# Tuning a minibinder against a DUF3127 protein

The target was a DUF3127 domain-containing protein from Rikenellaceae, or possibly one domain of it: MEFEGIVYKVLPVVKGTSQRGEWVKQEVVFELPGEFNRKLCVGFWGDKAQDAGNLKPGEKVSVSINLESREYNGRWYTEARAWRLTRQAAQPAAAPMPDMPPFAEEEPYANDPADDLPF

The starting design was a 66-residue minibinder: SEEARRELEKEKAENQRIMDNIREEIAQREAGDEEPAGGLSIEQLKILLDFAISYQKKLKAAIAAA

The predicted pose of the binder on its target:
């Protein structure tokens, strides 16, 4: 399946070694089109991780994903795994340097450890 | 063609299974069990479910056209 998104954040790459050799995973958070700026974390593995590592915040891309469900300790975990990344042909990066805080942050609640109604 | 339709039916069946697994994962988390040690948030799972639902509609349309 396929979606269009705007690169919101490129997370730190993760590397490791398994019985099958070395692996690399690049997670990228995308901002989805729509009325609410929803965010989706997508994993890129192997050669796709290298392509994803070159992404910059603000780029508009098309991402083809597979959904994978795995069982662990009696629970299901579902992840999006990318298998194709297509950049827009036009130069999207005329965007100004962003000074905005990460959109994933909600309003600060520094005084209240409980999820109560602040005034 | 028959081969194209058979591949689309296979893809539809697999996508349905994924949708069912996502729904179960969401239901378990909404039931207030302990927090998962990893995985996607409920909000992200709902996004993936919406994608899978939209993809299922595309598969059904493609099968009907095949």
């Amino acid at each position: 399946m396929e979606f269009e998104g705007i690169v919101y954040k490129v997370l730190p790459v993760v590397k490791g070694t398994s019985q099958r050799g070395e692996w690399v995973k690049q997670e990228v958070v995308f901002e989805l089109p729509g009325e609410f700026n929803r965010k989706l974390c997508v994993g890129f593995w192997g050669d796709k991780a290298q392509d994803a590592g070159n992404l910059k915040p603000g780029e508009k891309v098309s991402v083809s994903i597979n959904l994978e469900s795995r069982e662990y300790n009696g629970r299901w975990y579902t992840e999006a795994r990318a298998w194709r990344l297509t950049r827009q042909a036009a130069q999207p990066a005329a965007a100004p340097m962003p000074d905005m805080p990460p959109f994933a942050e909600e309003e600060p609640y520094a005084n209240d450890p409980a999820d109560d109604l602040p005034f | 063609s028959e081969e194209a339709r058979r591949e689309l039916e296979k893809e539809k069946a697999e996508n349905q299974r994924i949708m069912d697994n996502i729904r179960e994962e969401i239901a378990q988390r909404e039931a207030g069990d302990e927090e998962p040690a990893g995985g996607l948030s409920i909000e992200q799972l709902k996004i993936l479910l919406d994608f899978a639902i939209s993809y299922q509609k595309k598969l059904k349309a493609a099968i009907a056209a095949a």

The site lay mostly on the target's strands. Binder helix 1 rested against target L67, S69, W76, Y77 and T78. After a loop, helix 2 covered a hydrophobic patch of target M1, F3, L32, L40, I65, L67 and A80, with polar contacts to target R38 and the backbone of C41.

All structures and outcomes here were computed predictions, not laboratory measurements. Each mutant was made from the running best, and mutations always refer to the binder.

## 1. A52P

The A52P mutation was predicted to compromise affinity for the target. Binder A52, in helix 2, only grazed target M1 and L67, yet the mutant could not be placed reliably. Proline lacks the backbone NH that a helix uses for hydrogen bonding, so it probably distorted this stretch of the interface. The starting design stayed.

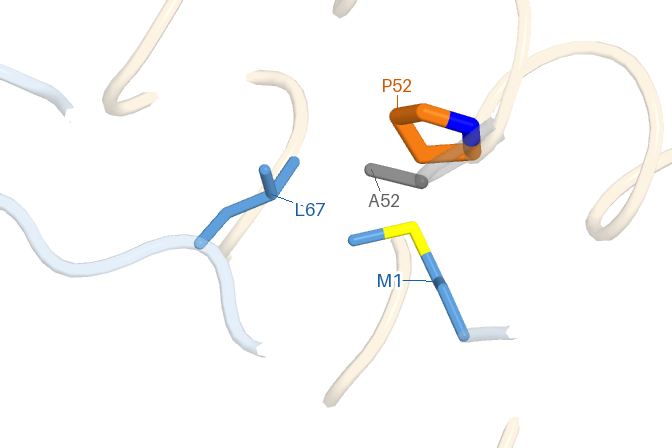
A52P near target M1 and L67, with the old side chain gray, the new one orange and target residues blue. In every panel, a dashed line is a polar contact in that particular model; some don't hold up in repeat predictions, and the text doesn't count them.

## 2. E25Q+E34K+E43D

The E25Q+E34K+E43D variant looked, in the model, like a far worse binder than the running best. Binder E25, in helix 1, had lain against target W76 and Y77 and hydrogen-bonded to the backbone and side chain of T78. Binder E34 and E43 had merely brushed target R75 and R38, respectively. No convincing binding mode remained. E25 had the most to lose, but the three effects could not be separated.

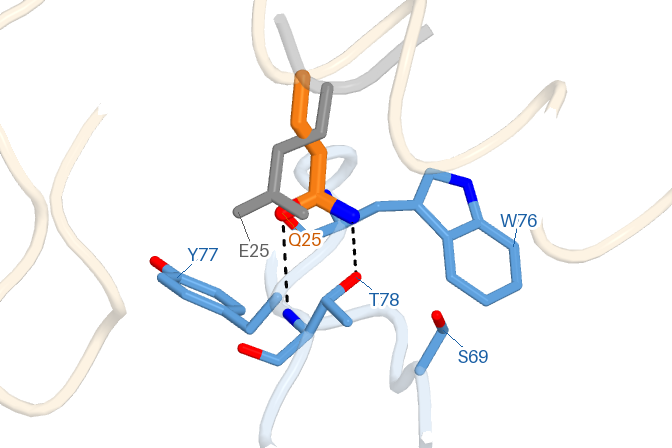
E25Q beside target S69, W76, Y77 and T78.

## 3. E2L

Versus the running best, the E2L variant was predicted to be about an equally good binder. At the start of binder helix 1, neither glutamate nor leucine kept any contact with the target. The starting design remained the running best.

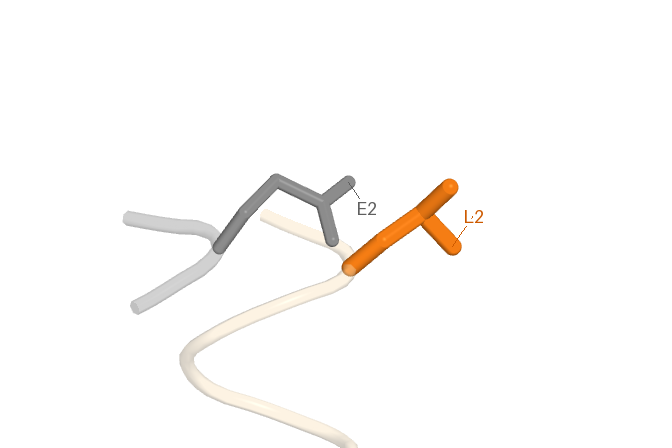
E2L, with no target residue close enough to draw.

## 4. E9K+K10R+K58E

In comparison to the running best, the binder carrying E9K+K10R+K58E showed essentially no change in computed affinity. Binder positions 9 and 10 in helix 1 and 58 in helix 2 had no lasting target contact before or after, which may be why two charge reversals were tolerated. The set was not kept.

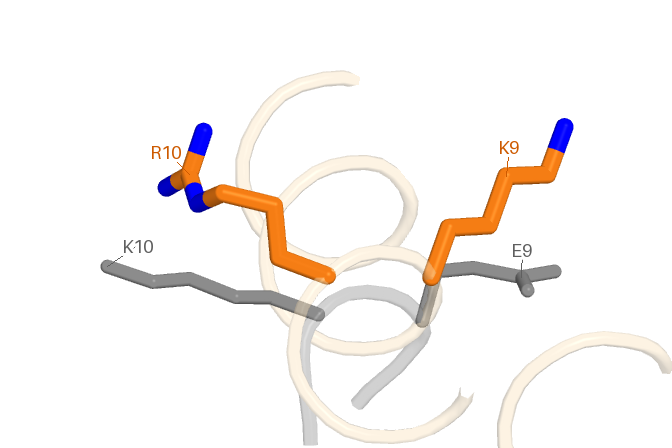
E9K and K10R, with no target residue within drawing range.

## 5. Q44K

Q44K in the binder was expected to lower affinity sharply. Binder Q44, in helix 2, had hydrogen-bonded to the backbone of target C41, and with lysine the placement of the binder became uncertain. Glutamine's neutral amide can both donate and accept hydrogen bonds, whereas the longer, charged lysine can only donate, probably a poor match for this stretch of backbone.

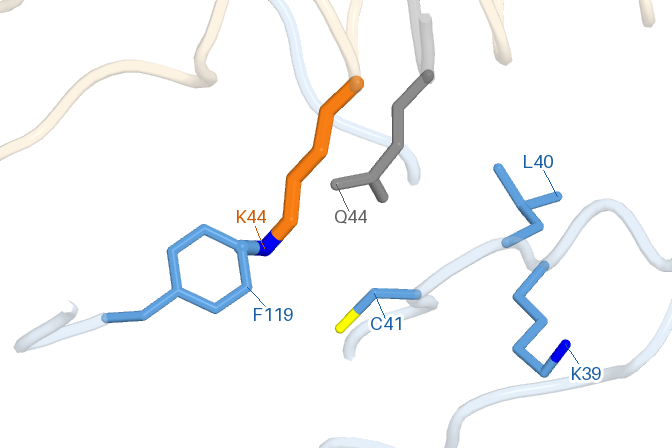
Q44K with target K39, L40, C41 and F119.

## 6. A4L+Q28R+L40Y

The A4L+Q28R+L40Y mutations were predicted to boost affinity for the target. In the binder's loop, L40 had only skimmed target C41, T78 and E79. Y40 packed against target E79 and hydrogen-bonded to the backbones of C41 and A80. In helix 1, binder Q28 had hardly reached target R75 and W76, while R28 bonded to the W76 backbone and leaned on R75 despite their like charges. Binder position 4 stayed out of contact.

The binder also shifted. Its N21 gained a hydrogen bond to target S69, its E25 lost the W76 packing and the T78 side-chain bond, and its L48 left target A80. The new backbone bonds plausibly outweighed these losses, though no mutation was tested alone. This mutant became the running best.

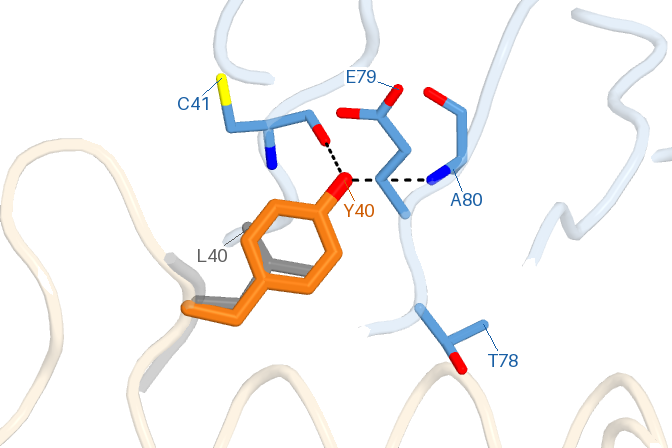
L40Y with target C41, T78, E79 and A80, the old binder laid onto the new pose.

## 7. E25Q

The E25Q variant looked like a worse binder than the running best in the prediction. Both side chains packed against target Y77, but binder E25 hydrogen-bonded to the backbone of target T78, whereas Q25 bonded to its side chain. A carboxylate is a strong acceptor for a backbone NH, and that bond appeared to be the more valuable one. E25 stayed.

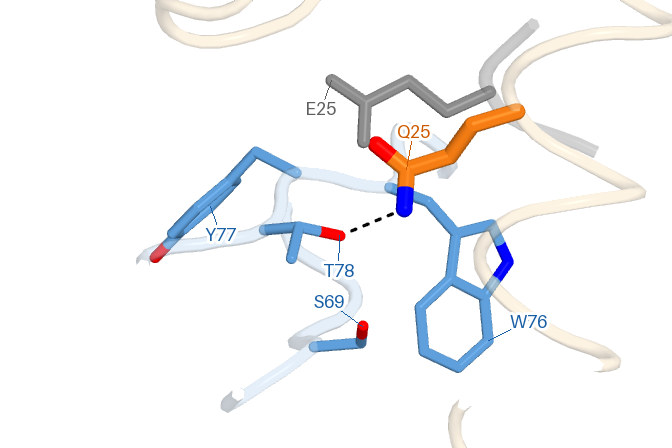
E25Q among target S69, W76, Y77 and T78.

## 8. A37W+Q44E+Y55I

Versus the running best, the A37W+Q44E+Y55I variant was modelled as much the weaker binder, with no dependable placement. Binder Q44 had touched target L40 and bonded to the C41 backbone. Binder Y55, also in helix 2, had rested on target M1 and P98 and bonded to the D99 backbone, while A37 in the binder's loop had no steady partner. Glutamate lacks glutamine's hydrogen-bond donor and isoleucine lacks tyrosine's reach and hydroxyl, so either could have contributed, as could the bulky tryptophan.

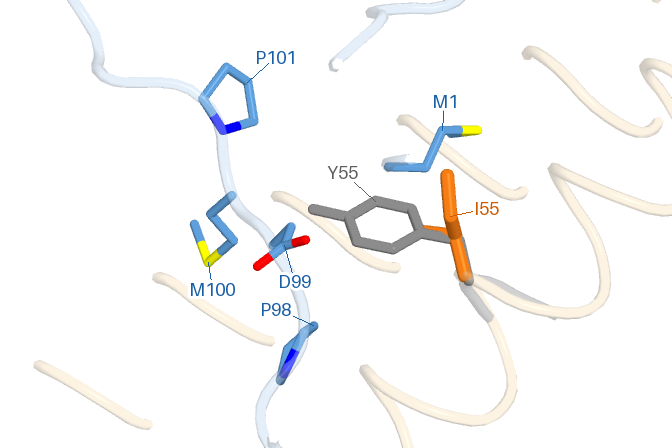
Y55I laid onto the earlier design's pose, with target M1, P98, D99, M100 and P101.

## 9. L8I+E11D+Y40F

In comparison to the running best, the binder carrying L8I+E11D+Y40F showed a loss of predicted affinity. Binder F40 packed against target T78, E79 and A80 but, lacking the hydroxyl, made neither of tyrosine's backbone bonds. In helix 1, binder positions 8 and 11 lost touch with target M100. Binder N21 and F51 also slipped off target W76 and I65, respectively, although E25 regained its bond to the target T78 side chain. The missing hydroxyl was a likely cause, but was not isolated.

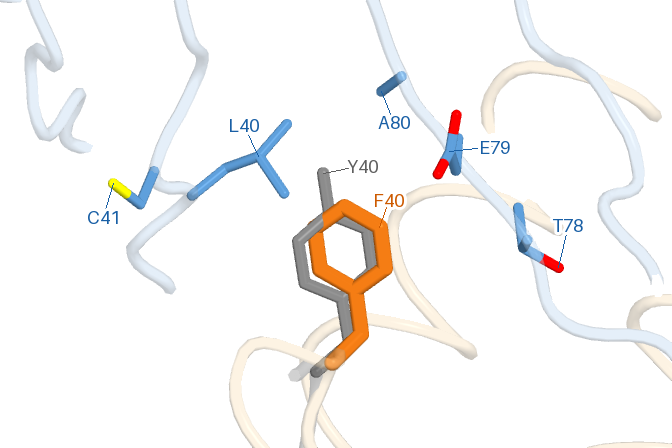
Y40F with target L40, C41, T78, E79 and A80.

## 10. E7Y+R28F+A62V

E7Y+R28F+A62V in the binder was expected to lower affinity. Binder F28 kept neither arginine's packing against target R75 nor its bond to the W76 backbone. In helix 2, binder V62 lost alanine's contact with target P98, and position 7 made no steady contact either way. The pose shifted, giving binder E25 extra contacts along target W76, Y77 and T78. Apparently neither these nor the removal of a like-charge pair made up for the losses.

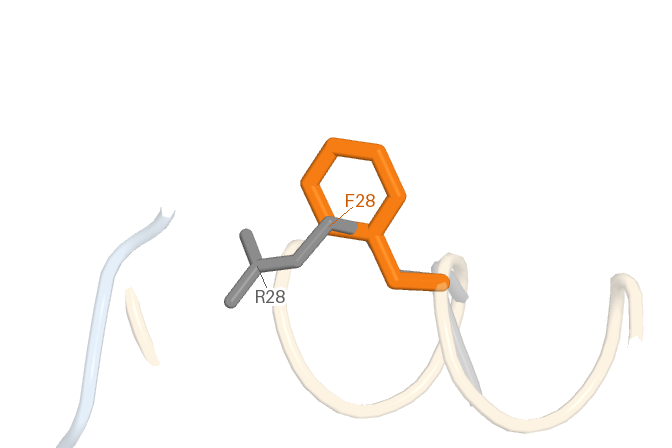
R28F, the old binder laid onto the new pose, with no target residue near enough to draw.

## 11. N21T

The N21T mutation was predicted to compromise affinity severely. Binder N21, in helix 1, had hydrogen-bonded to target S69 and nestled against S69 and W76. With threonine, no trustworthy complex emerged. Threonine is also polar, but it is shorter, branched near the backbone and less suited to helices, so it probably could not stand in for the amide.

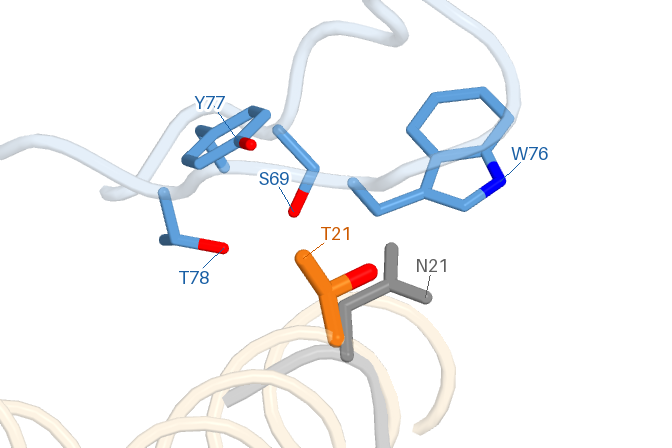
N21T laid onto the earlier design's pose, with target S69, W76, Y77 and T78.

## 12. A37V+Q44L+I47E

As modelled, the A37V+Q44L+I47E variant looked like a far worse binder than the running best, and its position on the target was unresolved. Binder I47, in helix 2, had sat against target L32, R38 and L40, so glutamate would bring a charge close to two leucines. Leucine at binder position 44 could not reproduce glutamine's bond to the target C41 backbone. Either seemed a likelier cause than the change at binder A37, which had no steady contact.

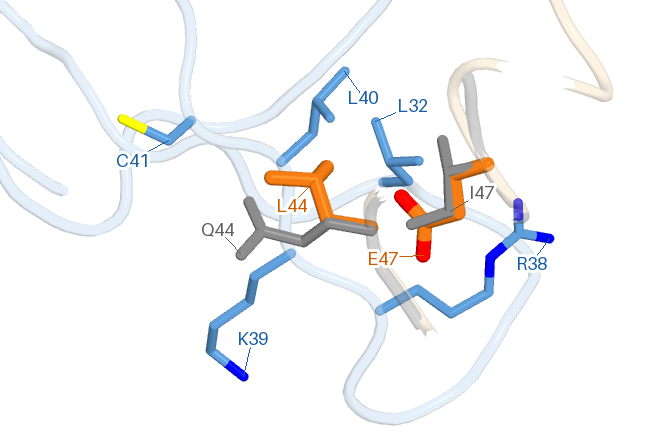
I47E and Q44L laid onto the earlier design's pose, with target L32, R38, K39, L40 and C41.

## 13. E3R+K10R+I22L

Versus the running best, the E3R+K10R+I22L variant was predicted to be the stronger binder. All three mutations lay in helix 1. Binder L22 packed against target T78 as I22 had, and positions 3 and 10 remained off the interface. Leucine favors helices more than isoleucine does, but the contacts did not explain the gain. All three were carried forward.

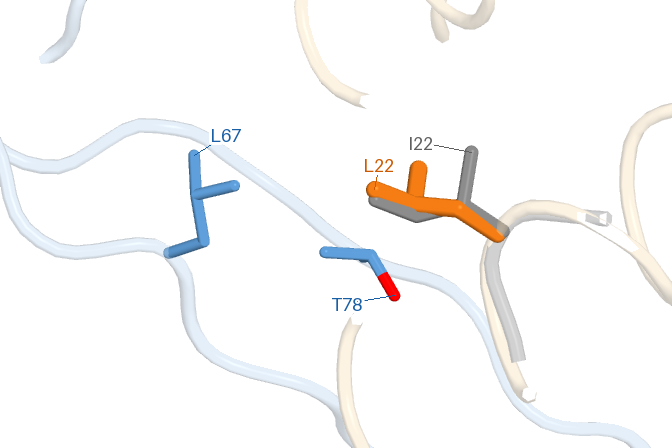
I22L beside target L67 and T78.

## 14. E25Q+A52L+Y55R

In comparison to the running best, the binder carrying E25Q+A52L+Y55R showed a large loss of computed affinity and had no well-defined binding mode. Binder E25 had held target Y77 and the T78 backbone, and E25Q alone had already fared worse. Binder A52 had lightly touched target M1 and L67, and Y55 had lain against target M1 and M100. Leucine may have crowded this hydrophobic corner, and arginine may have added an unwelcome charge.

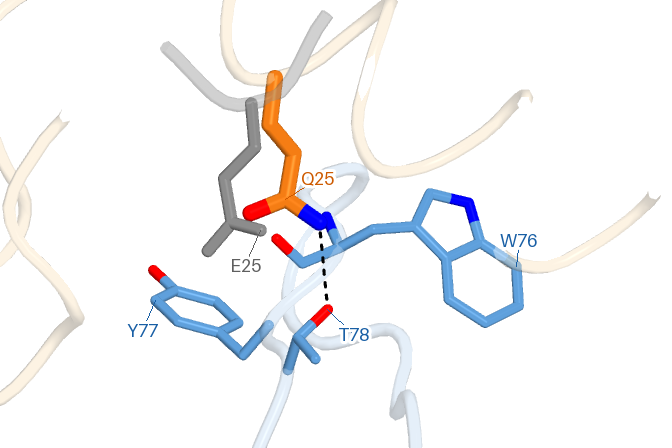
E25Q with target W76, Y77 and T78.

## 15. E2L

E2L in the binder was expected to raise affinity this time. As in mutant 3, where it made no clear difference, neither residue at binder position 2 held a target contact, so the contacts offered no explanation. The same mutation can fare differently in another background. This mutant became the running best.

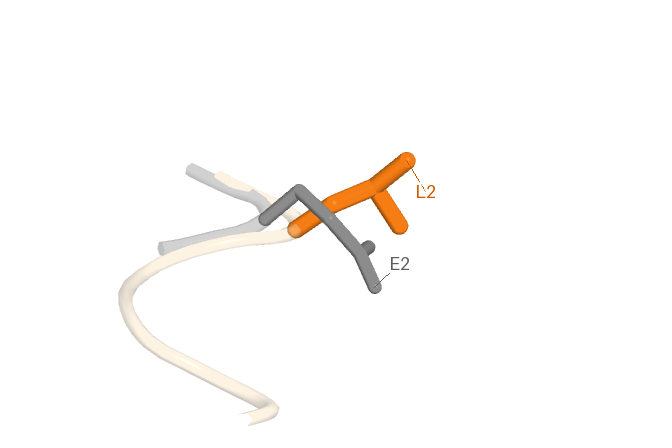
E2L, with no target residue near enough to show.

## 16. E9K+G38D+F51L

The E9K+G38D+F51L mutations were predicted to compromise affinity for the target. Binder F51, in helix 2, had spanned target F3, L32, L40 and I65, whereas L51 reached only F3. Binder positions 9 and 38 had no steady contacts before or after.

Elsewhere, binder Y40 lost its packing against target C41 and E79 and its bond to the A80 backbone. New contacts from binder L8, E25 and A52 to target P98, T78 and M1, respectively, did not compensate. Leucine probably underfilled the patch, though replacing the loop glycine might also have disturbed Y40. The set was discarded.

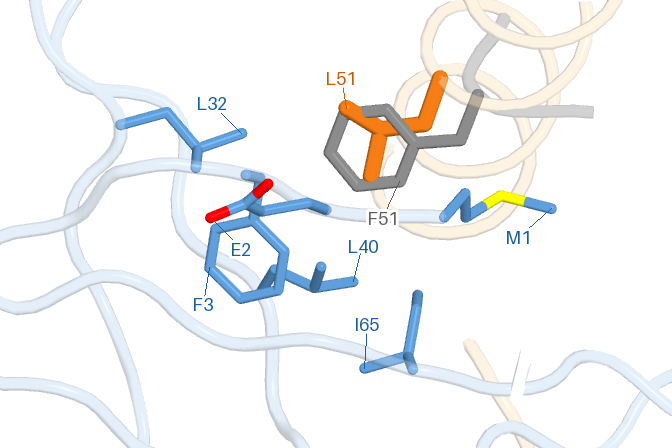
F51L with target M1, E2, F3, L32, L40 and I65.

## The final design and what the target wants

The overall best was mutant 15, which carried E2L+E3R+A4L+K10R+I22L+Q28R+L40Y. It was predicted to bind far better than the starting design, with a confidently modelled interface.

Its sequence was: SLRLRRELEREKAENQRIMDNLREEIARREAGDEEPAGGYSIEQLKILLDFAISYQKKLKAAIAAA

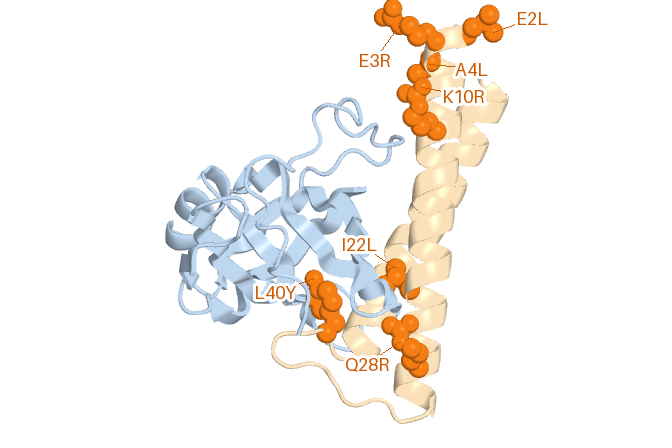
The whole final complex, with the target pale blue, the binder pale orange and side chains that differ from the start as orange spheres.

The predictions favored hydrophobic side chains on helix 2. Binder I47, L48 and a large aromatic F51 covered target F3, L32, L40, I65 and L67. Beside them, binder Y55 lay on target M1, and binder D50 formed a salt bridge with target R38. On helix 1, binder I18 and L22 added packing against target L67 and T78. Binder I18, L48 and D50 were never varied, so their roles rested on contacts alone.

The predictions also favored side chains able to hydrogen-bond to the backbone of the target's strands: binder E25 to target T78, R28 to W76, Y40 to C41 and A80, and Q44 to C41. Binder N21 added a bond to target S69. Single mutations supported asparagine at 21, glutamate at 25 and glutamine at 44, while the evidence for R28, Y40, I47, F51 and Y55 came from combined mutations.

The modelled outcomes argued against proline within helix 2 and against replacing those polar residues, even with close relatives. Less directly, they argued against smaller or charged side chains on the hydrophobic patch.